# Designing an antibody against a bacterial rhodanese domain

The target is a bacterial rhodanese domain-containing protein, possibly just one domain of it. Its binding site combines helices and neighbouring loops, and the binder is an antibody Fv.

Target sequence: MEHISADELHNRVANLSSEDLILDVRSPSEFNEGHIEGAQNTPHEEVTSEVDGLKTYKTVYVHCKMGGRAKMAAEALEGAGLENIVCVSDGGMQRWTDMGWPMVK

Starting antibody: VH: EVQLVESGGGLVQPGGSLRLSCAASGFTSDLSPMHWVRQAPGKGLEWVASILAYVGRTSYADSVKGRFTISADTSKNTAYLQMNSLRAEDTAVYYCAREALDYSDDDDDDGLYLYWGQGTLVTVSS VL: DIQMTQSPSSLSASVGDRVTITCRASQSIYNWLAWYQQKPGKAPKLLIYSSGRLASGVPSRFSGSRSGTDFTLTISSLQPEDFATYYCQQDLPVPPLTFGQGTKVEIK

Folding the sequences together gives this model.
């Protein structure tokens, strides 16, 4: 499974297509306070309910606030047989906010 | 808050069998794998086996493949290590371990670390 | 598999000395490295996780740092209770779990 930083995710965002998904595994409350445009929210403890839907994407980028929840969620998804996961395991929305990168509500 | 309690260690003859248990409590998610890690007397730490219980995915070190079986009972939050065809070199303290999130009141994603139990001694000797 | 190369294998130092132990990963593991202390007859005790985060109840004389694939555990002023063996461990979410071979710290 590929691991990237929040900074690398930011570098890739402009080149993502509708075949790619940004999966935000934070709480709905955190997501509603600000998230990456186009991201889907599924709290980390619920990600296994989404396995069949996630298989349809070319690449699923799993991120959270600082990398811990994303790592746990990505492990669970890979364990369930997904082969298209990129884990944002070094930073996340905290880094995004600190850098002032674009967010939506 | 989190606890891992190993049990089932003891003295067994070569060729014998033993079943270890690891009871978990206080973990926020069932998604993280359970691990067995052993330490022979005077030696370093050696990974033995892992299970991702919600899908039953298992992994084994080459040294134990075909002899050891890891399993889980999710209703009891317990992992098991069935050890068959035991050899003298299997003598070790066996630890169970599991990933835990480091929560604070203000931060749901402060860190991820491996939590360890206290260990159970397995001695394989004539 | 990720190989963890830990050095030195042993060292002797005096109370009050600054001690450093290094661990090198065979490939990038980002910040996903833990340090453990183990005393004879005891389970490993977590000191540092995520390469630099101090575990609860661990004295502040312990610190961890990262430069690329090189990781360092530092004890700023060695105490008598710090006699132990120290292990690094990569904690990316892929079995097998991999450990450094250990560093035995002996106090003169």
């Amino acid at each position: 499974m590929e691991h990237i930083s929040a900074d690398e995710l930011h570098n890739r965002v402009a080149n993502l297509s509708s075949e790619d998904l940004i999966l935000d595994v934070r709480s709905p409350s955190e997501f509603n306070e600000g998230h990456i445009e186009g991201a889907q929210n599924t709290p980390h403890e619920e990600v296994t309910s989404e396995v069949d839907g996630l298989k349809t994407y070319k690449t699923v980028y799993v991120h959270c606030k600082m990398g811990g929840r994303a790592k746990m969620a990505a492990e669970a998804l890979e364990g369930a047989g997904l082969e298209n996961i990129v884990c944002v395991s070094d930073g996340g929305m905290q880094r995004w906010t600190d850098m002032g990168w674009p967010m939506v509500k | 808050e989190v606890q891992l309690v190993e049990s089932g260690g003891g003295l067994v003859q070569p060729g014998g069998s033993l079943r270890l248990s690891c009871a978990a409590s206080g973990f926020t998610s069932d998604l993280s794998p359970m691990h067995w890690v052993r330490q022979a007397p005077g030696k370093g730490l050696e990974w033995v086996a892992s299970i991702l219980a919600y899908v039953g995915r298992t992994s084994y070190a080459d040294s134990v493949k075909g002899r050891f079986t890891i399993s889980a009972d999710t209703s009891k939050n317990t992992a098991y290590l069935q050890m068959n065809s035991l050899r003298a070199e299997d003598t070790a303290v066996y630890y169970c371990a599991r990933e835990a999130l480091d929560y604070s009141d203000d931060d749901d994603d402060d860190g991820l670390y491996l939590y360890w139990g206290q260990g159970t001694l397995v001695t394989v000797s004539s | 598999d990720i190989q963890m190369t830990q050095s030195p294998s042993s060292l002797s130092a005096s109370v009050g000395d600054r001690v450093t132990i290094t661990c090198r990963a065979s490939q990038s593991i980002y910040n996903w490295l833990a340090w453990y202390q183990q005393k004879p007859g005891k389970a490993p005790k977590l000191l540092i996780y995520s390469s630099g985060r101090l575990a609860s109840g661990v004295p502040s004389r312990f610190s961890g740092s990262r430069s690329g694939t090189d990781f360092t555990l530092t004890i700023s002023s060695l105490q008598p209770e710090d006699f132990a063996t120290y292990y690094c461990q990569q904690d990316l979410p892929v079995p097998p779990l991999t450990f450094g071979q250990g560093t035995k710290v002996e106090i003169k």

All structures and binding effects described here are computed, and none has been measured. Numbering is sequential along each chain. Antibody residues are marked heavy or light; all others belong to the target. Each step is compared with the parent sequence, the best design so far.

## Step 1: heavy leucine 112 to aspartate

What does a negative charge do here in CDR-H3?

Result: Aspartate ranks about the same and is not kept. Packing against target Lys71 becomes a salt bridge, whose benefit may be offset by the cost of stripping water from the charges.

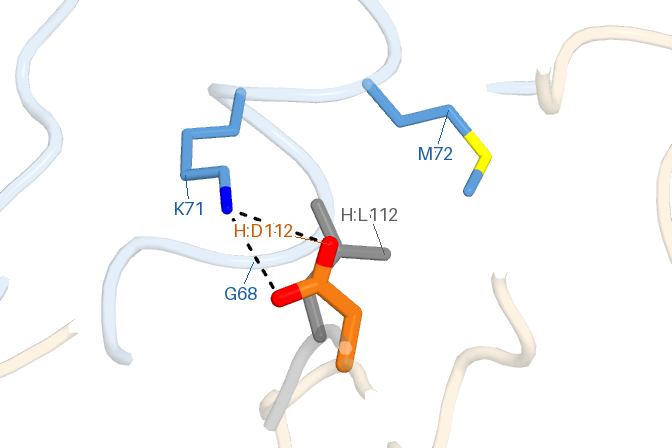
Heavy leucine 112 (gray) to aspartate (orange), with target Gly68, Lys71 and Met72 (blue). Throughout, dashed lines are the polar contacts of just the one model drawn; a bond that most other predictions lack is treated as absent in the text.

## Step 2: heavy tyrosine 54 to leucine

How does a smaller side chain fare in CDR-H2?

Result: Leucine is favored by the calculation and enters the parent sequence. Tyrosine lies against Thr48, Ala76 and Ala80 and hydrogen-bonds to the Ala76 backbone, whereas leucine only grazes Thr48. The benefit may come from neighbours settling differently: heavy Leu31 trades Glu45 for His44 and Met72, and heavy Leu52 reaches Ala76.

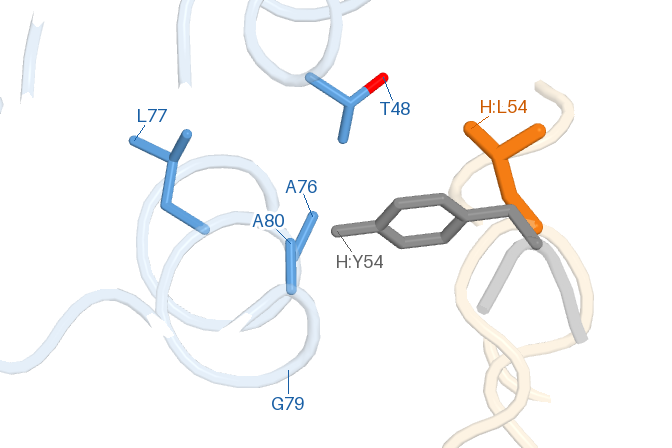
Heavy tyrosine 54 to leucine, with target Thr48, Ala76 and Ala80.

## Step 3: heavy leucine 31 to histidine

What follows from placing a polar ring in CDR-H1?

Result: With histidine the modelled interaction gets weaker, so leucine stays. It rests against His44, Met72 and Ala76, while histidine finds no lasting contact. This patch seems to suit a nonpolar partner.

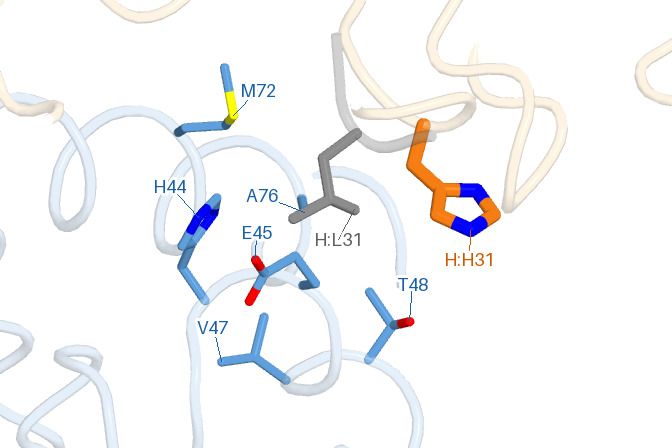
Heavy leucine 31 to histidine, with target His44, Met72 and Ala76.

## Step 4: heavy aspartate 110 to asparagine

What if this CDR-H3 residue keeps its shape but becomes neutral?

Result: Asparagine ranks worse and is dropped. Aspartate nestles against Met66, Gly68 and Arg69, hydrogen-bonding to their backbone and forming a salt bridge with Arg69. Asparagine merely brushes Met66, suggesting that the charge anchors this network.

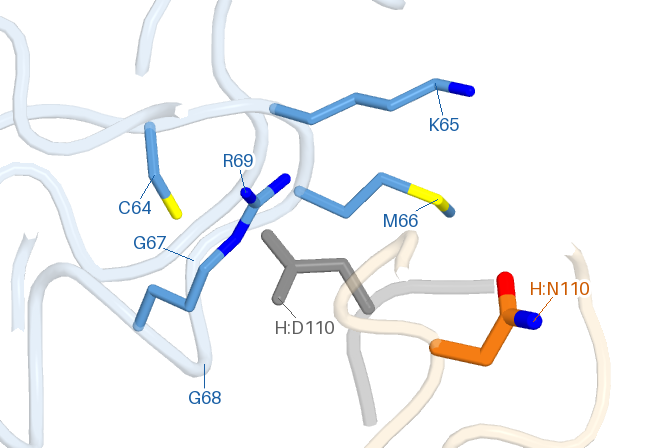
Heavy aspartate 110 to asparagine, with target Met66, Gly68 and Arg69.

## Step 5: heavy leucine 112 to isoleucine

Does moving the side chain's branch point matter?

Result: Isoleucine is superior by the score and is carried forward. It keeps the Lys71 contact and adds Gly68, while heavy Asp108 and heavy Asp109 gain contacts with Met66 and Lys65, respectively. CDR-H3 may sit more snugly in this parent sequence.

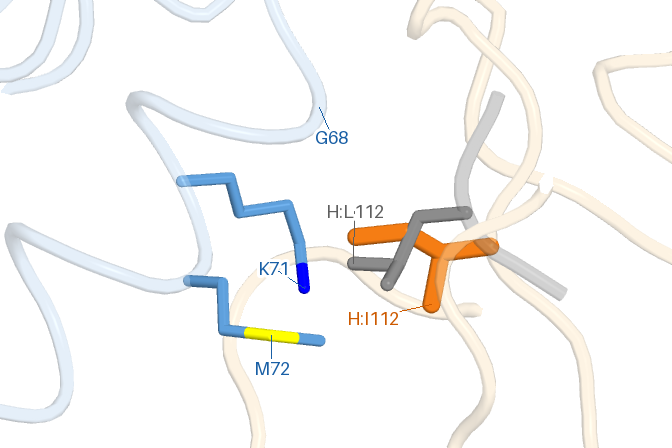
Heavy leucine 112 to isoleucine, with target Gly68, Lys71 and Met72.

## Step 6: heavy aspartate 107 to arginine, light leucine 92 to isoleucine

How does a charge reversal combine with altered branching in CDR-L3?

Result: The calculation disfavors the pair, and the parent sequence stands. Arginine loses aspartate's faint contacts with Lys65 and Arg69, possibly through repulsion. Light Ile92 keeps His3 but loses Lys71. Either replacement could be responsible.

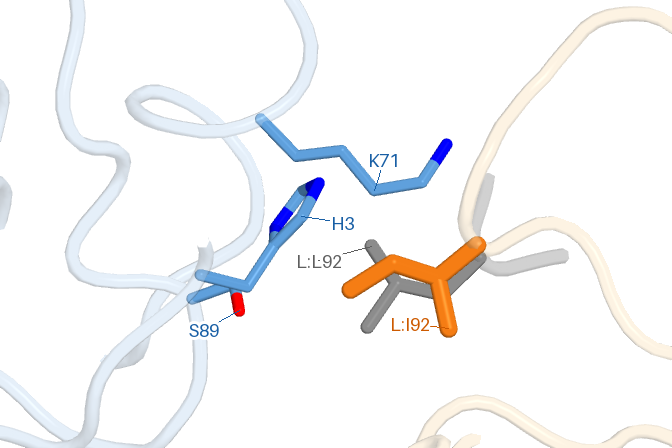
Light leucine 92 to isoleucine, with target His3, Lys71 and Ser89.

## Step 7: heavy aspartate 107 to serine

What does a small, neutral residue do here?

Result: Serine leaves the ranking essentially unchanged and is not adopted. Aspartate skims Lys65 and Arg69, and serine only Lys65, so this negative charge appears dispensable.

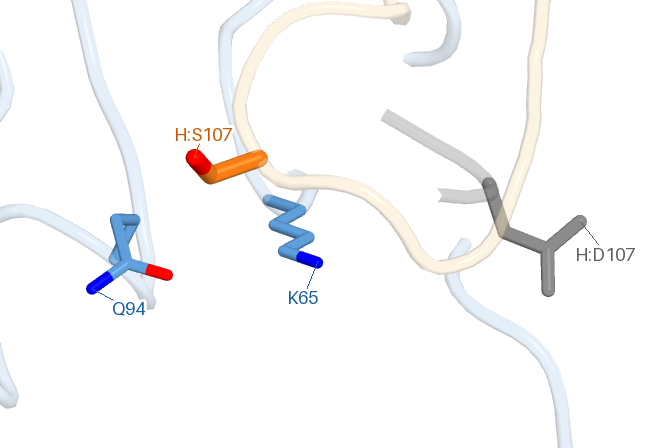
Heavy aspartate 107 to serine, the old binder overlaid on the new pose, with target Lys65 and Gln94.

## Step 8: heavy glycine 111 to tyrosine, light proline 93 to serine

What happens when flexible glycine in CDR-H3 and rigid proline in CDR-L3 are both replaced?

Result: The modelled interaction gets stronger, and both replacements are kept. Tyrosine just reaches Met66, where glycine has no stable contact, and serine gives up proline's slight touch on His3. These contacts explain little, and neither replacement can be credited alone.

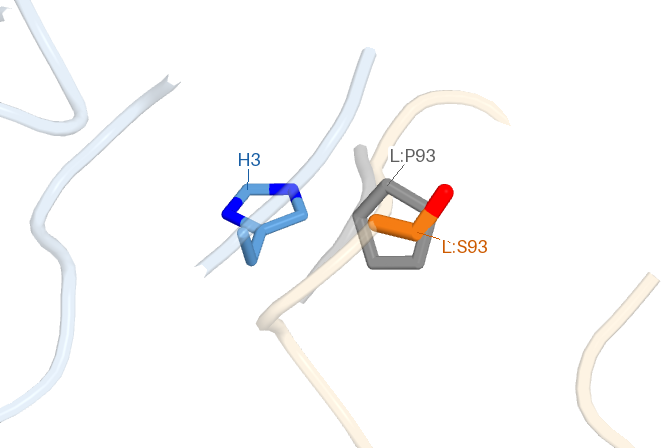
Light proline 93 to serine, with target His3.

## Step 9: heavy serine 29 to leucine, heavy aspartate 110 to glutamine

How do longer side chains fare in CDR-H1 and CDR-H3?

Result: The pair is inferior by the score and is set aside. Leucine loses serine's marginal contacts with His44 and Met72. Glutamine still hydrogen-bonds to Gly68 and Arg69 but lacks the salt bridge and the Met66 contacts, a plausible cost given step 4.

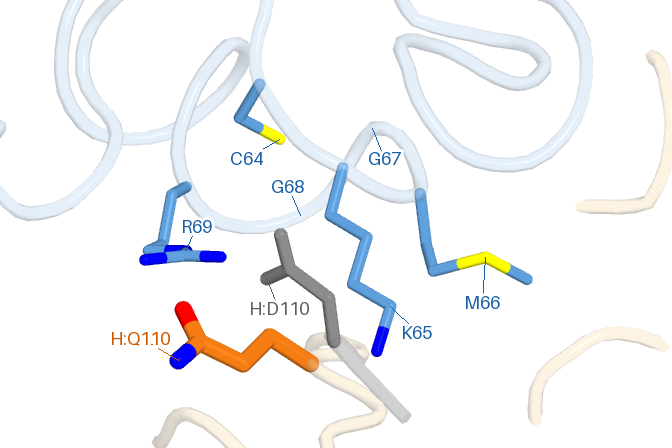
Heavy aspartate 110 to glutamine, with target Met66, Gly68 and Arg69.

## Step 10: heavy aspartate 108 to glycine

What comes of removing this CDR-H3 side chain?

Result: Glycine ranks level with the parent sequence, which is retained. A salt bridge to Lys65 gives way to glancing contacts with Lys65 and Arg69, so that bridge seems to contribute little.

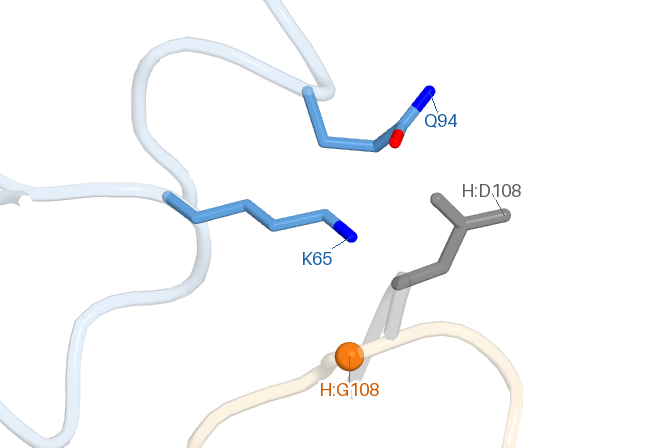
Heavy aspartate 108 to glycine, with target Lys65 and Gln94.

## Step 11: heavy arginine 57 to threonine

How does a short polar residue compare in CDR-H2?

Result: Threonine makes no clear difference to the score, and arginine stays. Both lie against Gly79; threonine adds a hydrogen bond to its backbone without evident benefit.

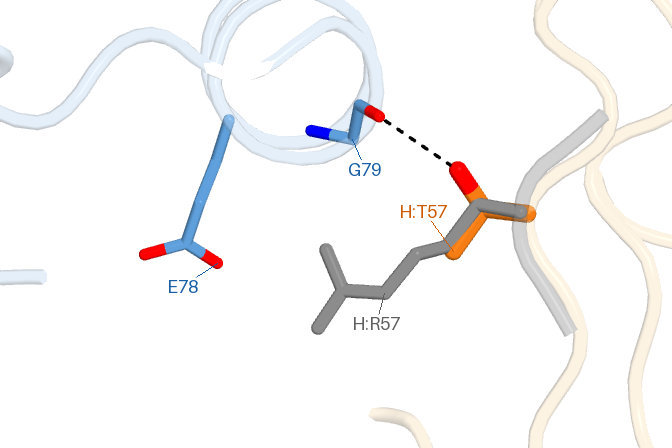
Heavy arginine 57 to threonine, with target Glu78 and Gly79.

## Step 12: heavy tyrosine 103 to tryptophan, light tyrosine 30 to asparagine

What if a CDR-H3 side chain grows while one in CDR-L1 shrinks?

Result: Together they rank worse, and neither is kept. Tryptophan holds Arg69 and adds Ser27 and His44. Asparagine loses tyrosine's packing with His3, Ile4 and Asp90 and its hydrogen bond to the His3 backbone, which may be the greater effect.

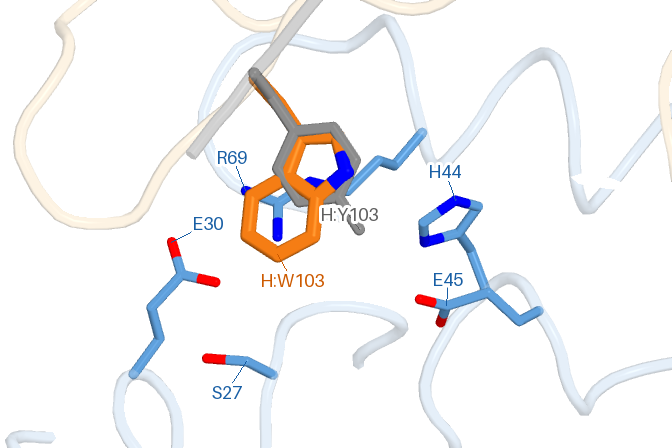
Heavy tyrosine 103 to tryptophan, with target Ser27, His44 and Arg69.

## Step 13: heavy aspartate 107 to threonine, heavy aspartate 110 to arginine

How does a less acidic CDR-H3 fare?

Result: This pair is disfavored by the calculation and discarded. Threonine gains a faint touch on Lys65, while arginine retains only Met66 packing from the heavy Asp110 network. Repulsion from target Arg69 may contribute.

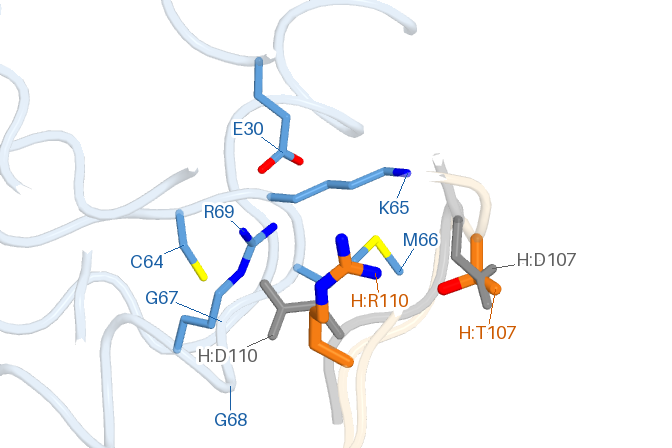
Heavy aspartate 110 to arginine and heavy aspartate 107 to threonine, with target Lys65, Met66 and Arg69.

## Step 14: heavy leucine 52 to valine, light tyrosine 30 to arginine

What does a shorter CDR-H2 residue do alongside a positive charge in CDR-L1?

Result: The modelled interaction gets far weaker, so the parent sequence stands. Valine loses leucine's contact with Ala76. Arginine keeps Ile4 and the His3 backbone bond and forms a salt bridge with Glu8, but no longer packs against His3 or Asp90. Lost packing on either chain could underlie the drop.

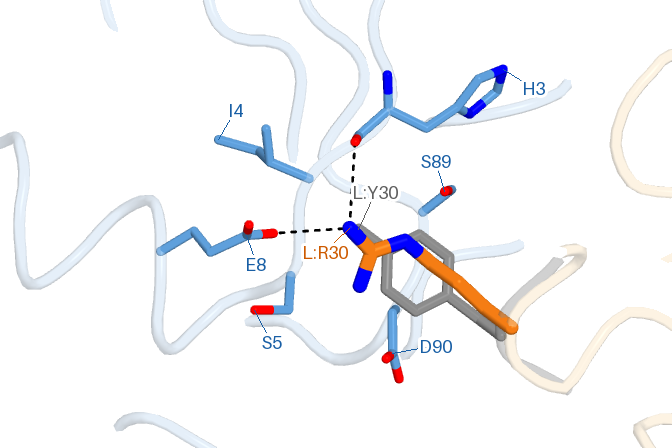
Light tyrosine 30 to arginine, with target His3, Ile4, Glu8 and Asp90.

## Step 15: heavy aspartate 108 to glutamine, heavy aspartate 110 to serine

What happens when both acids become neutral and polar?

Result: The design ranks worse, and both aspartates stay. Glutamine loses the Lys65 salt bridge, and serine touches only Met66. Neighbouring heavy-chain aspartates take up bridges to Lys65 and Arg69, apparently without making up for the lost backbone bonds.

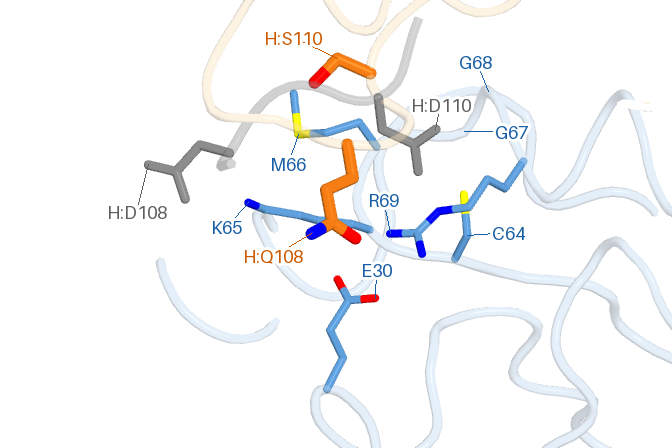
Heavy aspartate 110 to serine and heavy aspartate 108 to glutamine, with target Lys65, Met66 and Arg69.

## Step 16: heavy alanine 100 to glutamate, light valine 94 to phenylalanine

How does an acid in CDR-H3 combine with an aromatic ring in CDR-L3?

Result: The pair ranks better and joins the parent sequence. Neither residue at heavy 100 has a steady target contact. Phenylalanine rests against Glu75, whereas valine only skims Lys71 and Glu75. Fuller packing may help, though the replacements are not tested separately.

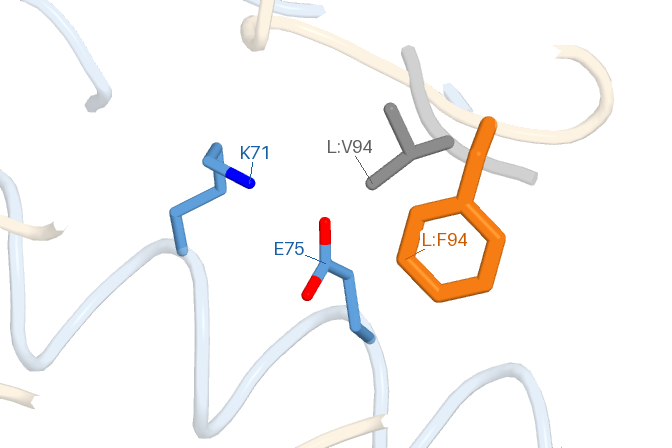
Light valine 94 to phenylalanine, with target Lys71 and Glu75.

## Step 17: heavy isoleucine 112 to leucine

What does restoring leucine do in this parent sequence?

Result: The modelled interaction is about unchanged, and isoleucine remains. Leucine loses Met72 but now touches Gly68 as well as Lys71, so isoleucine's earlier advantage seems to depend on its surroundings.

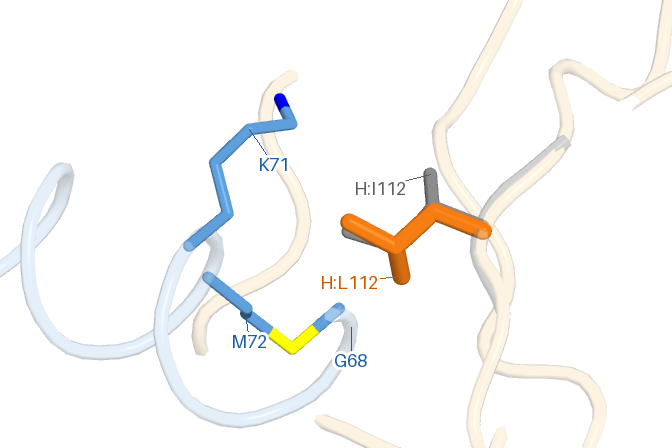
Heavy isoleucine 112 to leucine, with target Gly68, Lys71 and Met72.

## Step 18: light tyrosine 30 to asparagine

How does this replacement fare on its own?

Result: Asparagine is inferior by the score, so tyrosine stays. Tyrosine covers His3, Ile4 and Asp90 and hydrogen-bonds to Glu8 and the His3 backbone; asparagine only grazes Ser89 and Asp90. This replacement could therefore account for step 12.

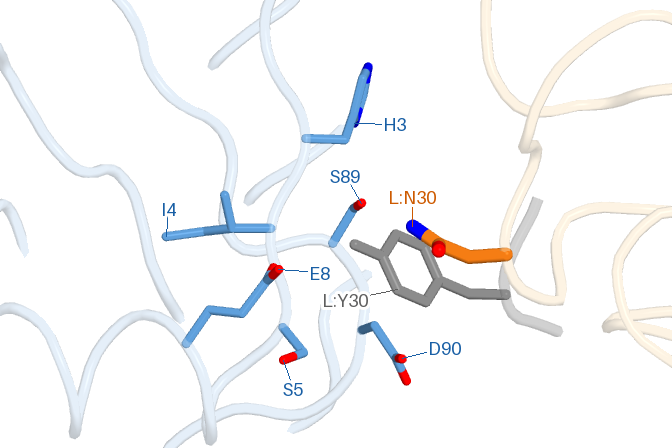
Light tyrosine 30 to asparagine, with target His3, Ile4, Glu8 and Asp90.

## The final design and what the target wants

The best design comes from step 16 and ranks far better than the start. Its new residues are heavy Leu54, heavy Glu100, heavy Tyr111, heavy Ile112, light Ser93 and light Phe94, and its interface is predicted with confidence.

Final antibody: VH: EVQLVESGGGLVQPGGSLRLSCAASGFTSDLSPMHWVRQAPGKGLEWVASILALVGRTSYADSVKGRFTISADTSKNTAYLQMNSLRAEDTAVYYCAREELDYSDDDDDDYIYLYWGQGTLVTVSS VL: DIQMTQSPSSLSASVGDRVTITCRASQSIYNWLAWYQQKPGKAPKLLIYSSGRLASGVPSRFSGSRSGTDFTLTISSLQPEDFATYYCQQDLSFPPLTFGQGTKVEIK

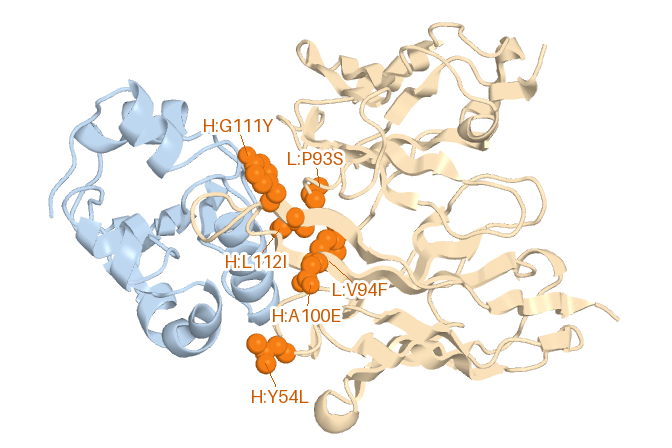
The final complex, with the target pale blue, the antibody pale orange and the changed side chains as orange spheres.

The predictions favor three anchors: aspartate at heavy 110 for Arg69 and the adjoining backbone, tyrosine at light 30 over His3, Ile4 and Asp90, and nonpolar leucine at heavy 31 against His44, Met72 and Ala76. Heavy Leu101 and light Trp32 also pack broadly but are never varied.

Around these, the calculation prefers leucine to tyrosine at heavy 54 and, in the final setting, accepts isoleucine or leucine at heavy 112. Heavy Tyr111 with light Ser93, and heavy Glu100 with light Phe94, are supported only as pairs. Heavy positions 57, 107 and 108 each tolerate a smaller neutral residue.

The predictions argue against removing or reversing the charge at heavy 110, giving up the ring at light 30, or placing histidine at heavy 31. They also give little reason to trade packing for a new salt bridge.